# Substitutions at a nanobody interface with a tetratricopeptide repeat protein

The target is a tetratricopeptide repeat protein: MRPAFLTAARLLQRGRESAIEGNDQEAVREYNQALQLLRSLPPERTRDVLLAHTHLAYYQTLALDNRGVAQEHLHLGISYARSTRDPLARAIAEECLSGLDIAL

The starting nanobody, numbered sequentially like the target, is: QVQLVESGGGVVQPGRSLRLSCAASGFTGTILGMGWYRQAPGKQRELVASIKGPRGVINYADSVKGRFTISRDNSKNTMYLQMNSLKPEDTAVYYCAKLAEGGDFGRFYWGQGTQVTVSS

Here is the predicted structure of the unmutated complex.
Amino acid sequence: MRPAFLTAARLLQRGRESAIEGNDQEAVREYNQALQLLRSLPPERTRDVLLAHTHLAYYQTLALDNRGVAQEHLHLGISYARSTRDPLARAIAEECLSGLDIAL
Amino acid sequence: QVQLVESGGGVVQPGRSLRLSCAASGFTGTILGMGWYRQAPGKQRELVASIKGPRGVINYADSVKGRFTISRDNSKNTMYLQMNSLKPEDTAVYYCAKLAEGGDFGRFYWGQGTQVTVSS
Repeated sequence: MRPAFLTAARLLQRGRESAIEGNDQEAVREYNQALQLLRSLPPERTRDVLLAHTHLAYYQTLALDNRGVAQEHLHLGISYARSTRDPLARAIAEECLSGLDIAL
Repeated sequence: QVQLVESGGGVVQPGRSLRLSCAASGFTGTILGMGWYRQAPGKQRELVASIKGPRGVINYADSVKGRFTISRDNSKNTMYLQMNSLKPEDTAVYYCAKLAEGGDFGRFYWGQGTQVTVSS
């Protein structure tokens, strides 16, 4: 595994920990760093799986308070989850979709 | 099974107060946050207030700041919305929502809603 993928995975995990603590701004900063790193790399399945998980975590963090921005990330997370066929990312995307209130 | 049950809605005159409750049950994962939303006739559902994390980081919509107070009692798995100085513009169905992680993969759960009507 490339060192860059380990770095992105650590940033994603730190962002999720910040979100659990309610620290949305810190979580978003960490997700943005992970996304910036991943987008600088050549396309490959491992990169795109990490993009899916990072976008889905971004959605989960903002979904209560900033649903418009959160939905943009949900759409990207779903797209990468589908294109990679990653089972875990697809399961997370399906759970996120099943909880949506379309009226929002 | 996961349930969210709102209570405390009613019909009141402007300037009066109501206290909404949301009792949560059946959750086994980490709770990422809880919040209150409202939907007036012909309008989209909007955030009213949220409380997130173990320290209880709170956010309010501008239209309710200073009048509404969100709180929770973790020992009872219950979230509250104290609504003071109610205005006709606060008339809506109020929903509690919960975002959980772990076994629930960060899924939103919604209550059935409780009607709040503010009229003279």

All structures and effects on binding described here are computational predictions, not measurements.

## The CDR2 and CDR3 contacts

The first trial makes the binder substitutions E101Y, G106L and R107Q, and their predicted effect on binding is negative. In the reference (the best design so far, here the starting one), R107 hydrogen-bonds to target S98, G106 grazes target Q60, and E101 has no stable partner. The variant cannot be placed reliably on the target, so its contacts are unknown.

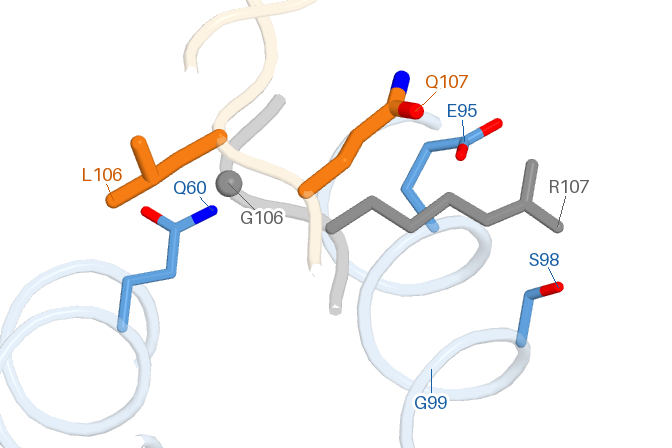
R107Q and G106L near target Q60, E95 and S98, with old side chains in gray, new ones in orange and target residues in blue. The close-ups each come from a single predicted structure, whose polar contacts are dashed; some don't hold up in repeat predictions, and the text doesn't count them.

With S50D, N59R and F108W, the nanobody is predicted to bind far less strongly than the reference. The original S50 hydrogen-bonds to target D65, which N59 also brushes, while F108 rests against target A63, L64 and G99. No dependable complex emerges. Repulsion between the new aspartate and target D65 is plausible, although the trial does not isolate it.

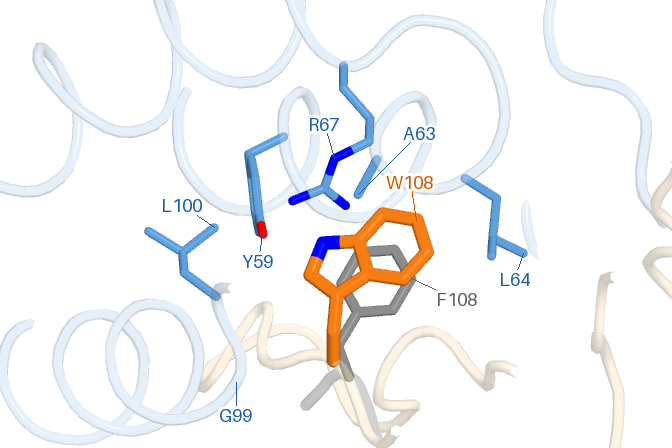
F108W overlaid on the reference pose, near target A63, L64 and G99.

Judged against the reference, the modelled hold of the T30I, K52G and R107Y variant is far looser. Binder K52 ordinarily forms salt bridges with target D24 and D65, hydrogen-bonds to the backbone of target T61 and lies against target L64. Glycine can supply none of this side-chain chemistry, but the variant's placement is uncertain and the other substitutions may contribute.

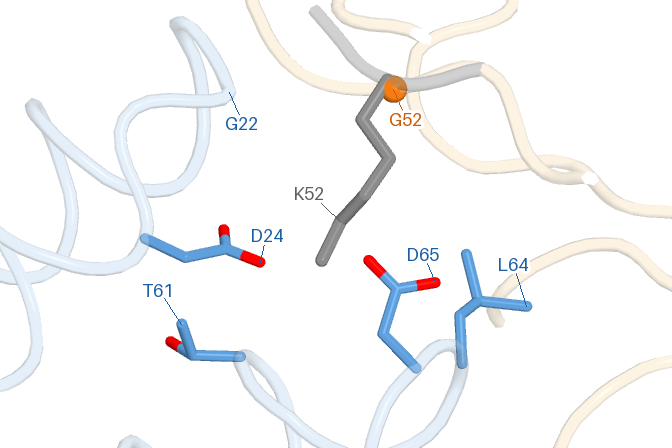
K52G overlaid on the reference pose, near target D24, T61 and D65.

The computed effect of F108V is neutral, and the reference stays. Valine keeps the contact with target L64 but no longer reaches target A63 or G99, suggesting that a smaller hydrophobic side chain suffices here.

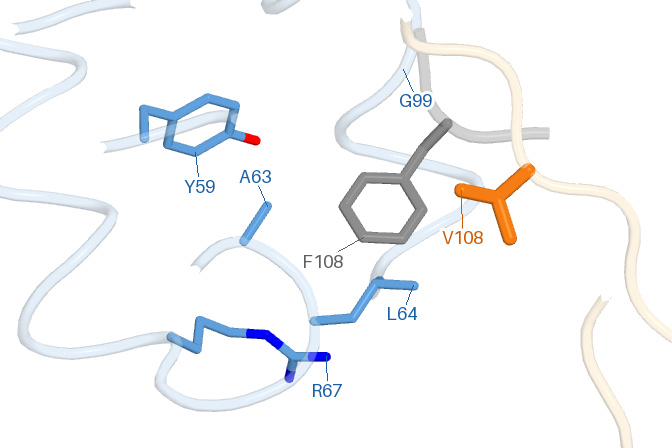
F108V beside target A63, L64 and G99.

A variant carrying K52N, P54S and E101F is expected to bind much less strongly than the reference. Asparagine lacks lysine's reach and charge, and the proline that lay against target E21 is also gone. No reliable arrangement is found, so failure to complement the target's aspartates remains an inference.

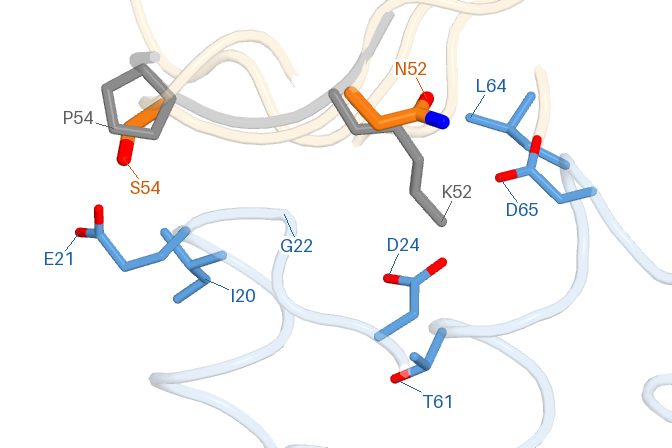
K52N and P54S overlaid on the reference pose, near target E21, D24 and D65.

With K52S, G53L and L99S, the predicted hold is far looser. Besides removing the lysine, these substitutions add bulk where G53 skims target I20, E21 and G22, and remove the leucine lying against target Q60 and L64. Any of these could explain why the variant finds no clear position.

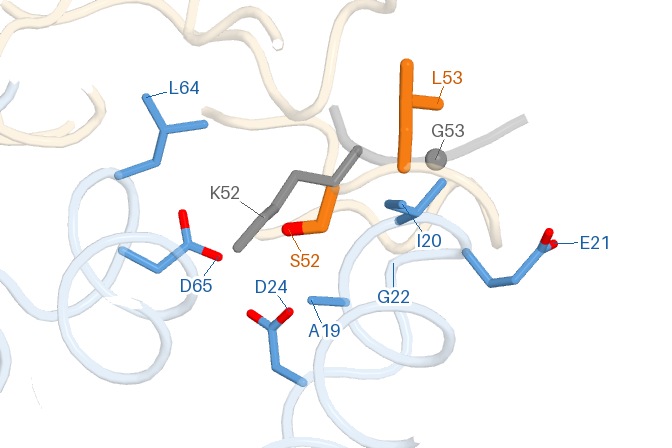
K52S and G53L overlaid on the reference pose, near target I20, G22, D24 and D65.

D104P has a positive predicted effect on binding and is carried forward. The aspartate only brushed target E95, whereas proline lightly touches target Q60 and I92, and binder E101 now meets target I20. Proline may help by stiffening CDR3 or by removing a negative charge near the target's glutamate.

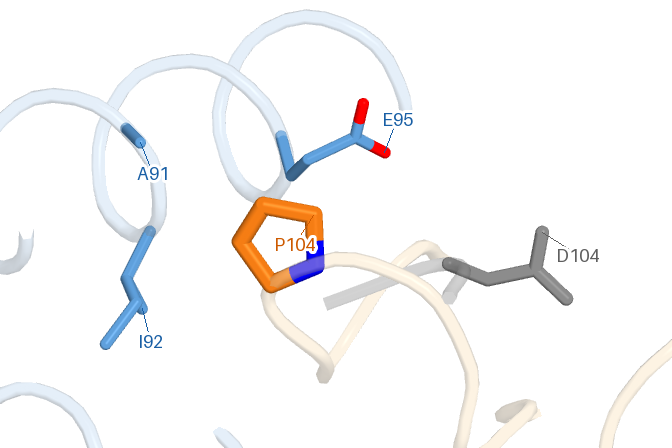
D104P near target A91, I92 and E95, with the earlier binder overlaid on the new pose.

## CDR1 and the neighbouring loops

The G33L, M34W and K52M variant is predicted to bind far less strongly than the new reference. Binder G33 and M34 both sit at the edge of target L64, where larger residues might crowd the interface. Methionine approximates lysine's length but cannot form its salt bridges. Without a trustworthy complex, these explanations cannot be separated.

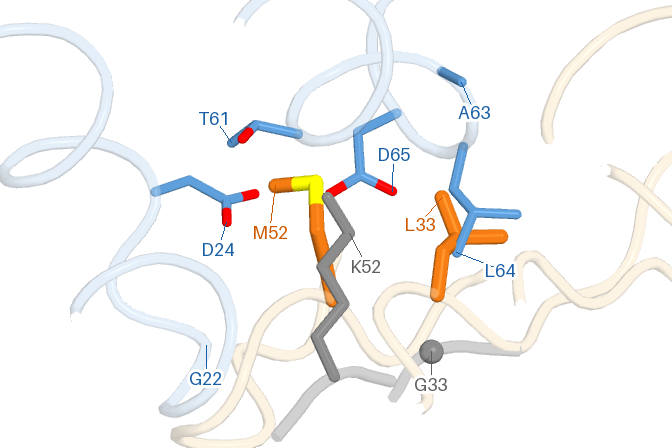
K52M and G33L overlaid on the reference pose, near target D24, L64 and D65.

Together, L32I, R55G and P104Y loosen the modelled hold. Tyrosine settles against target L88 and I92, but I32 loses leucine's contact with target I20, and G55 gives up a salt bridge to target E21 and a hydrogen bond to target N23. These losses, perhaps with that of proline's rigidity, appear to outweigh the new packing.

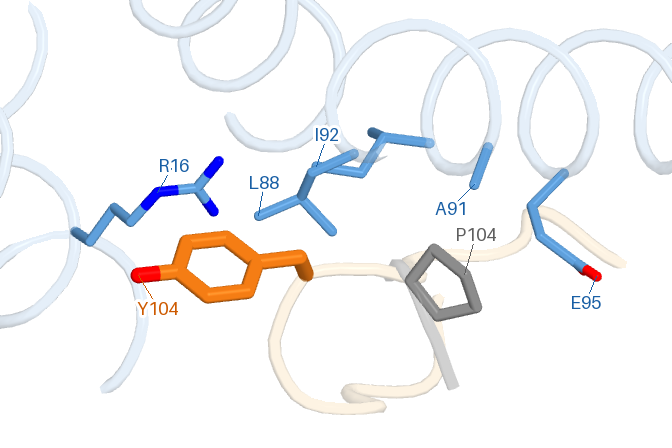
P104Y beside target L88 and I92.

The computed effect of M34E, L99Q and G106S is positive, and all three enter the reference. Q99 trades leucine's packing for a hydrogen bond to the backbone of target Q60. S106 lies against that same residue, and the backbone of binder P104 gains a hydrogen bond to it. E34 remains marginal to target L64, while binder V57 leaves target G22. Closer polar engagement of target Q60 is a likely explanation, though no single substitution can be credited.

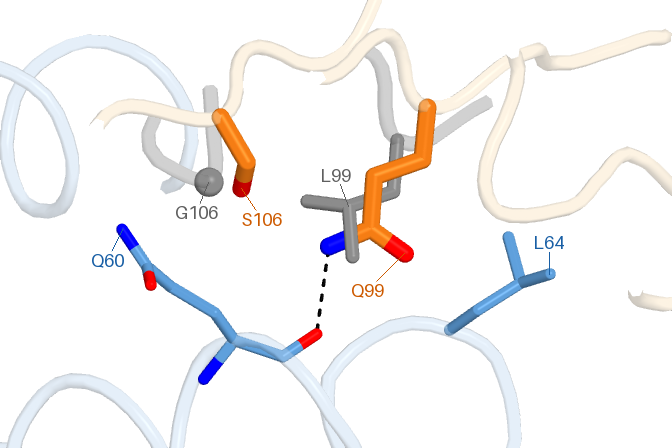
G106S and L99Q beside target Q60 and L64.

## CDR3 along the target's E95 helix

R107Y makes the predicted hold firmer and is retained. In the reference, arginine lies against target E95 and forms a salt bridge with it. Tyrosine keeps only the packing, while binder R55 gains a hydrogen bond to target N23. The local contacts do not readily explain the improvement.

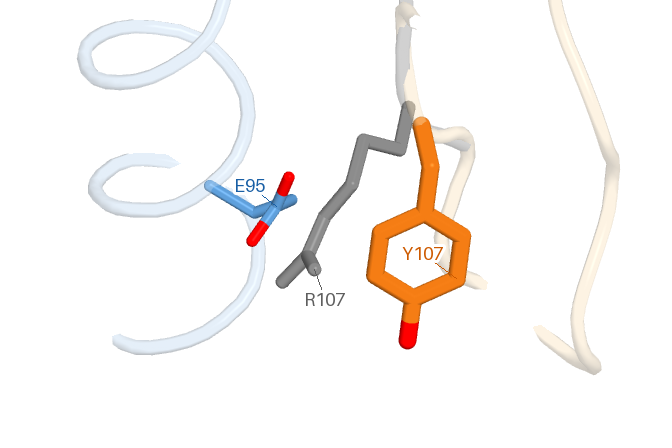
R107Y beside target E95.

P54S, E101G and Y107R together have a neutral predicted effect and are not adopted. S54 makes a backbone-to-backbone hydrogen bond with target I20, R107 extends across target E95, S98 and G99, and binder R45 gains a salt bridge to target D101. Lost packing of binder L32, K52 and S106, against target I20, D24 and Q60 respectively, may offset these gains.

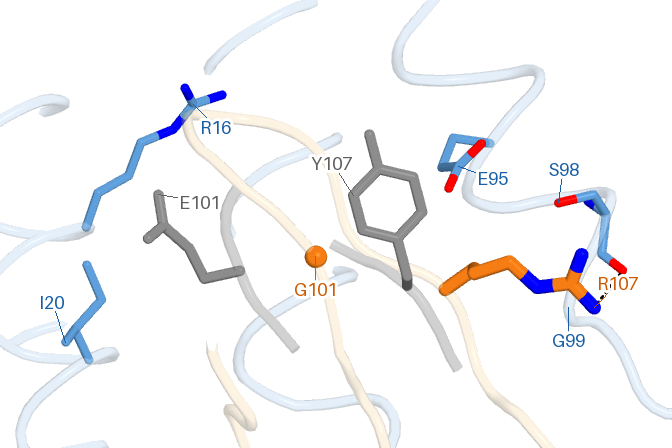
Y107R and E101G with target I20, E95, S98 and G99.

The P54S, G102R and Y107R variant is expected to bind about as strongly as the reference, which stands. S54 again bonds to the backbone of target I20, R102 finds no lasting partner, and R107 keeps the packing against target E95. Binder R55 shifts from target N23 to target E21, apparently an even exchange.

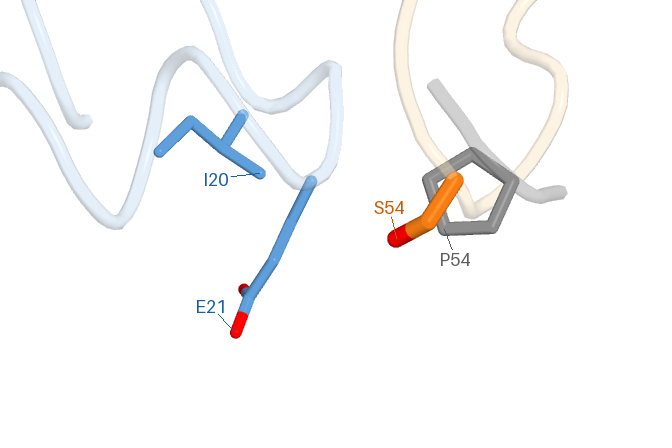
P54S beside target I20 and E21.

Against the reference, L32I, S106G and Y107R give a far looser computed hold. I32 leaves target I20, G106 only skims target Q60, and binder P104 loses its backbone hydrogen bond to that glutamine. Binder K52 also loses its packing against target L64 and its salt bridge to target D65. A salt bridge between R107 and target E95 seems unable to compensate for such widespread losses.

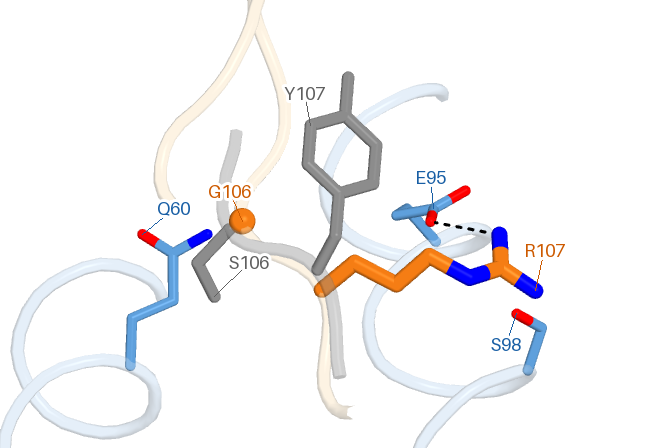
S106G and Y107R with target Q60, E95 and S98.

The predicted effect of E101G, G102R and Y107R is positive, and this variant becomes the reference. R107 lies along target E95, S98 and G99, hydrogen-bonding to both the side chain and backbone of that serine. Binder R45 pairs with target D101 and binder S50 meets target L64, although K52 loses its bridge to target D65, and L32 and S106 lose packing. Neither G101 nor R102 contacts the target steadily, so they may act through loop shape. Each appeared earlier in a neutral variant, which suggests that the combination matters.

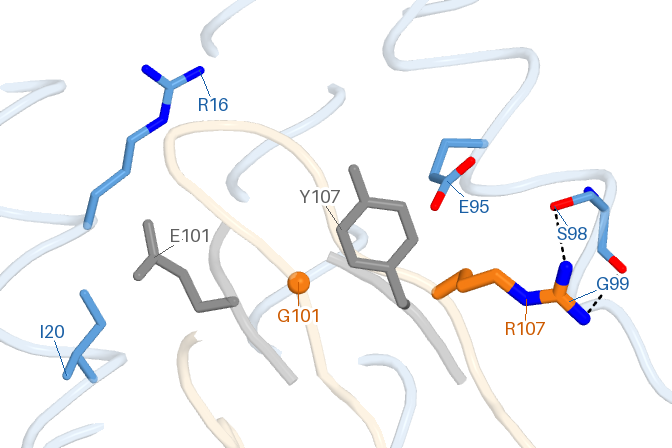
Y107R and E101G near target R16, I20, E95 and S98.

## CDR2 between target G22 and D65

The S50M variant is predicted to bind far less strongly than the reference. Methionine presses against target L64 and D65 but loses serine's hydrogen bond to the aspartate, while binder K52 regains its salt bridge there. A long nonpolar side chain probably fits poorly beside this charged group.

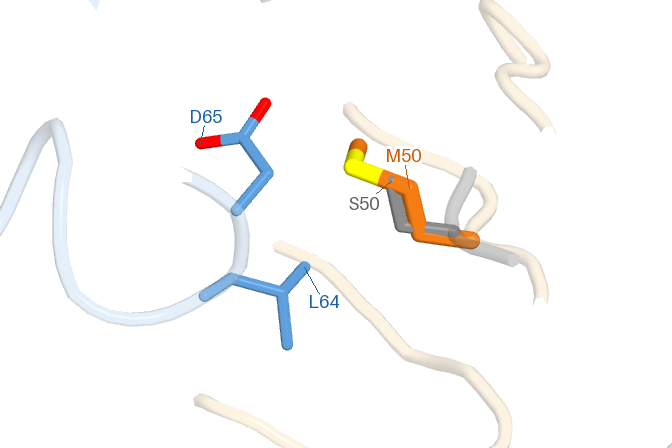
S50M beside target L64 and D65.

With G53S, the modelled hold is neither firmer nor looser, and glycine is kept. Serine just touches target G22, while binder R55 gains contacts with target E21 and G22, and N59 with target D65. The hydrogen bonds from S50 to target D65 and from S106 to target Q60 disappear without a net penalty, so the cost of S50M may owe more to bulk than to the missing bond.

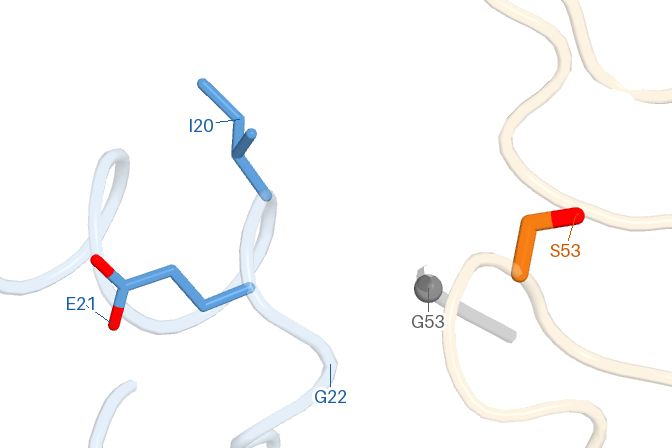
G53S beside target I20, E21 and G22.

## CDR3 between target Q60 and I92

L32I, Q99L and S106G have a negative computed effect. L99 rests against target L64, but the hydrogen bonds from both Q99 and S106 to target Q60 are lost. Binder position 32 is peripheral before and after. The result supports a preference for polar partners around target Q60, although L32I could share responsibility.

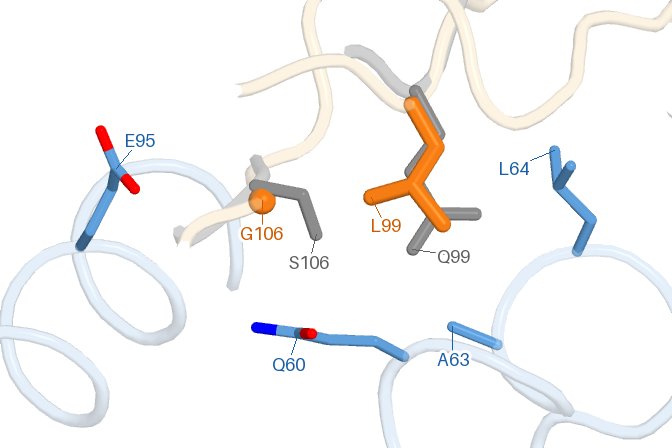
S106G and Q99L with target Q60, L64 and E95.

The F105L variant is expected to bind less strongly than the reference. Leucine retains contact with target A91, I92 and E95 but falls short of target L88. The larger aromatic ring probably covers this mostly hydrophobic helical surface more completely.

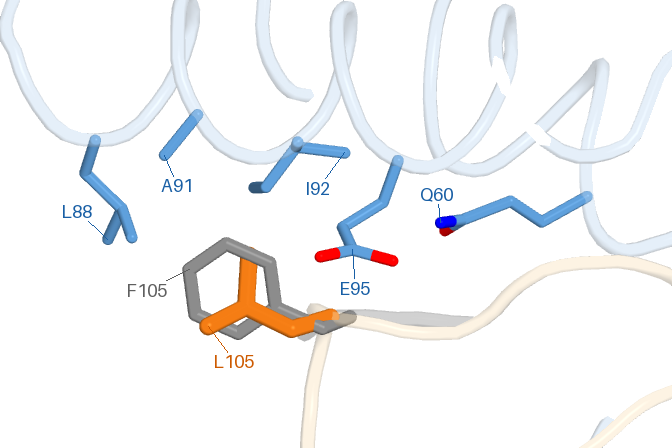
F105L beside target L88, A91, I92 and E95.

## The interface as a whole

The best design is the reference established by E101G, G102R and Y107R, and its predicted binding is far better than that of the starting nanobody. It carries M34E, L99Q, E101G, G102R, D104P and G106S, with position 107 returned to arginine.

Its sequence is: QVQLVESGGGVVQPGRSLRLSCAASGFTGTILGEGWYRQAPGKQRELVASIKGPRGVINYADSVKGRFTISRDNSKNTMYLQMNSLKPEDTAVYYCAKQAGRGPFSRFYWGQGTQVTVSS

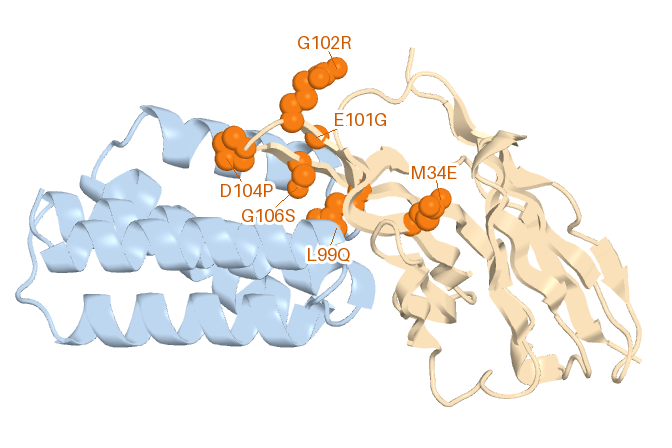
The final complex, with the target in pale blue, the binder in pale orange and side chains that differ from the start as orange spheres.

The predictions favor a binder that surrounds target L64 while complementing the nearby acidic residues. In CDR2, this means lysine at position 52, facing target D24, and a small, uncharged polar residue such as serine at 50, facing target D65. Framework residues support the interface, with Y37 against target L64, L47 against target D65, and R45 and W110 at target D101, although none of them is varied.

In CDR3, the predictions favor glutamine at 99 and serine at 106 as hydrogen-bonding partners for target Q60, proline at 104, and phenylalanine at 105 to span target L88 and I92. Position 107 takes tyrosine or arginine depending on the surrounding loop, and 108 tolerates valine in the starting design. They disfavor methionine at 50 and leucine at 105. Every variant that replaces K52, puts aspartate at 50 or returns 106 to glycine is also predicted to bind less well, though always with other substitutions present.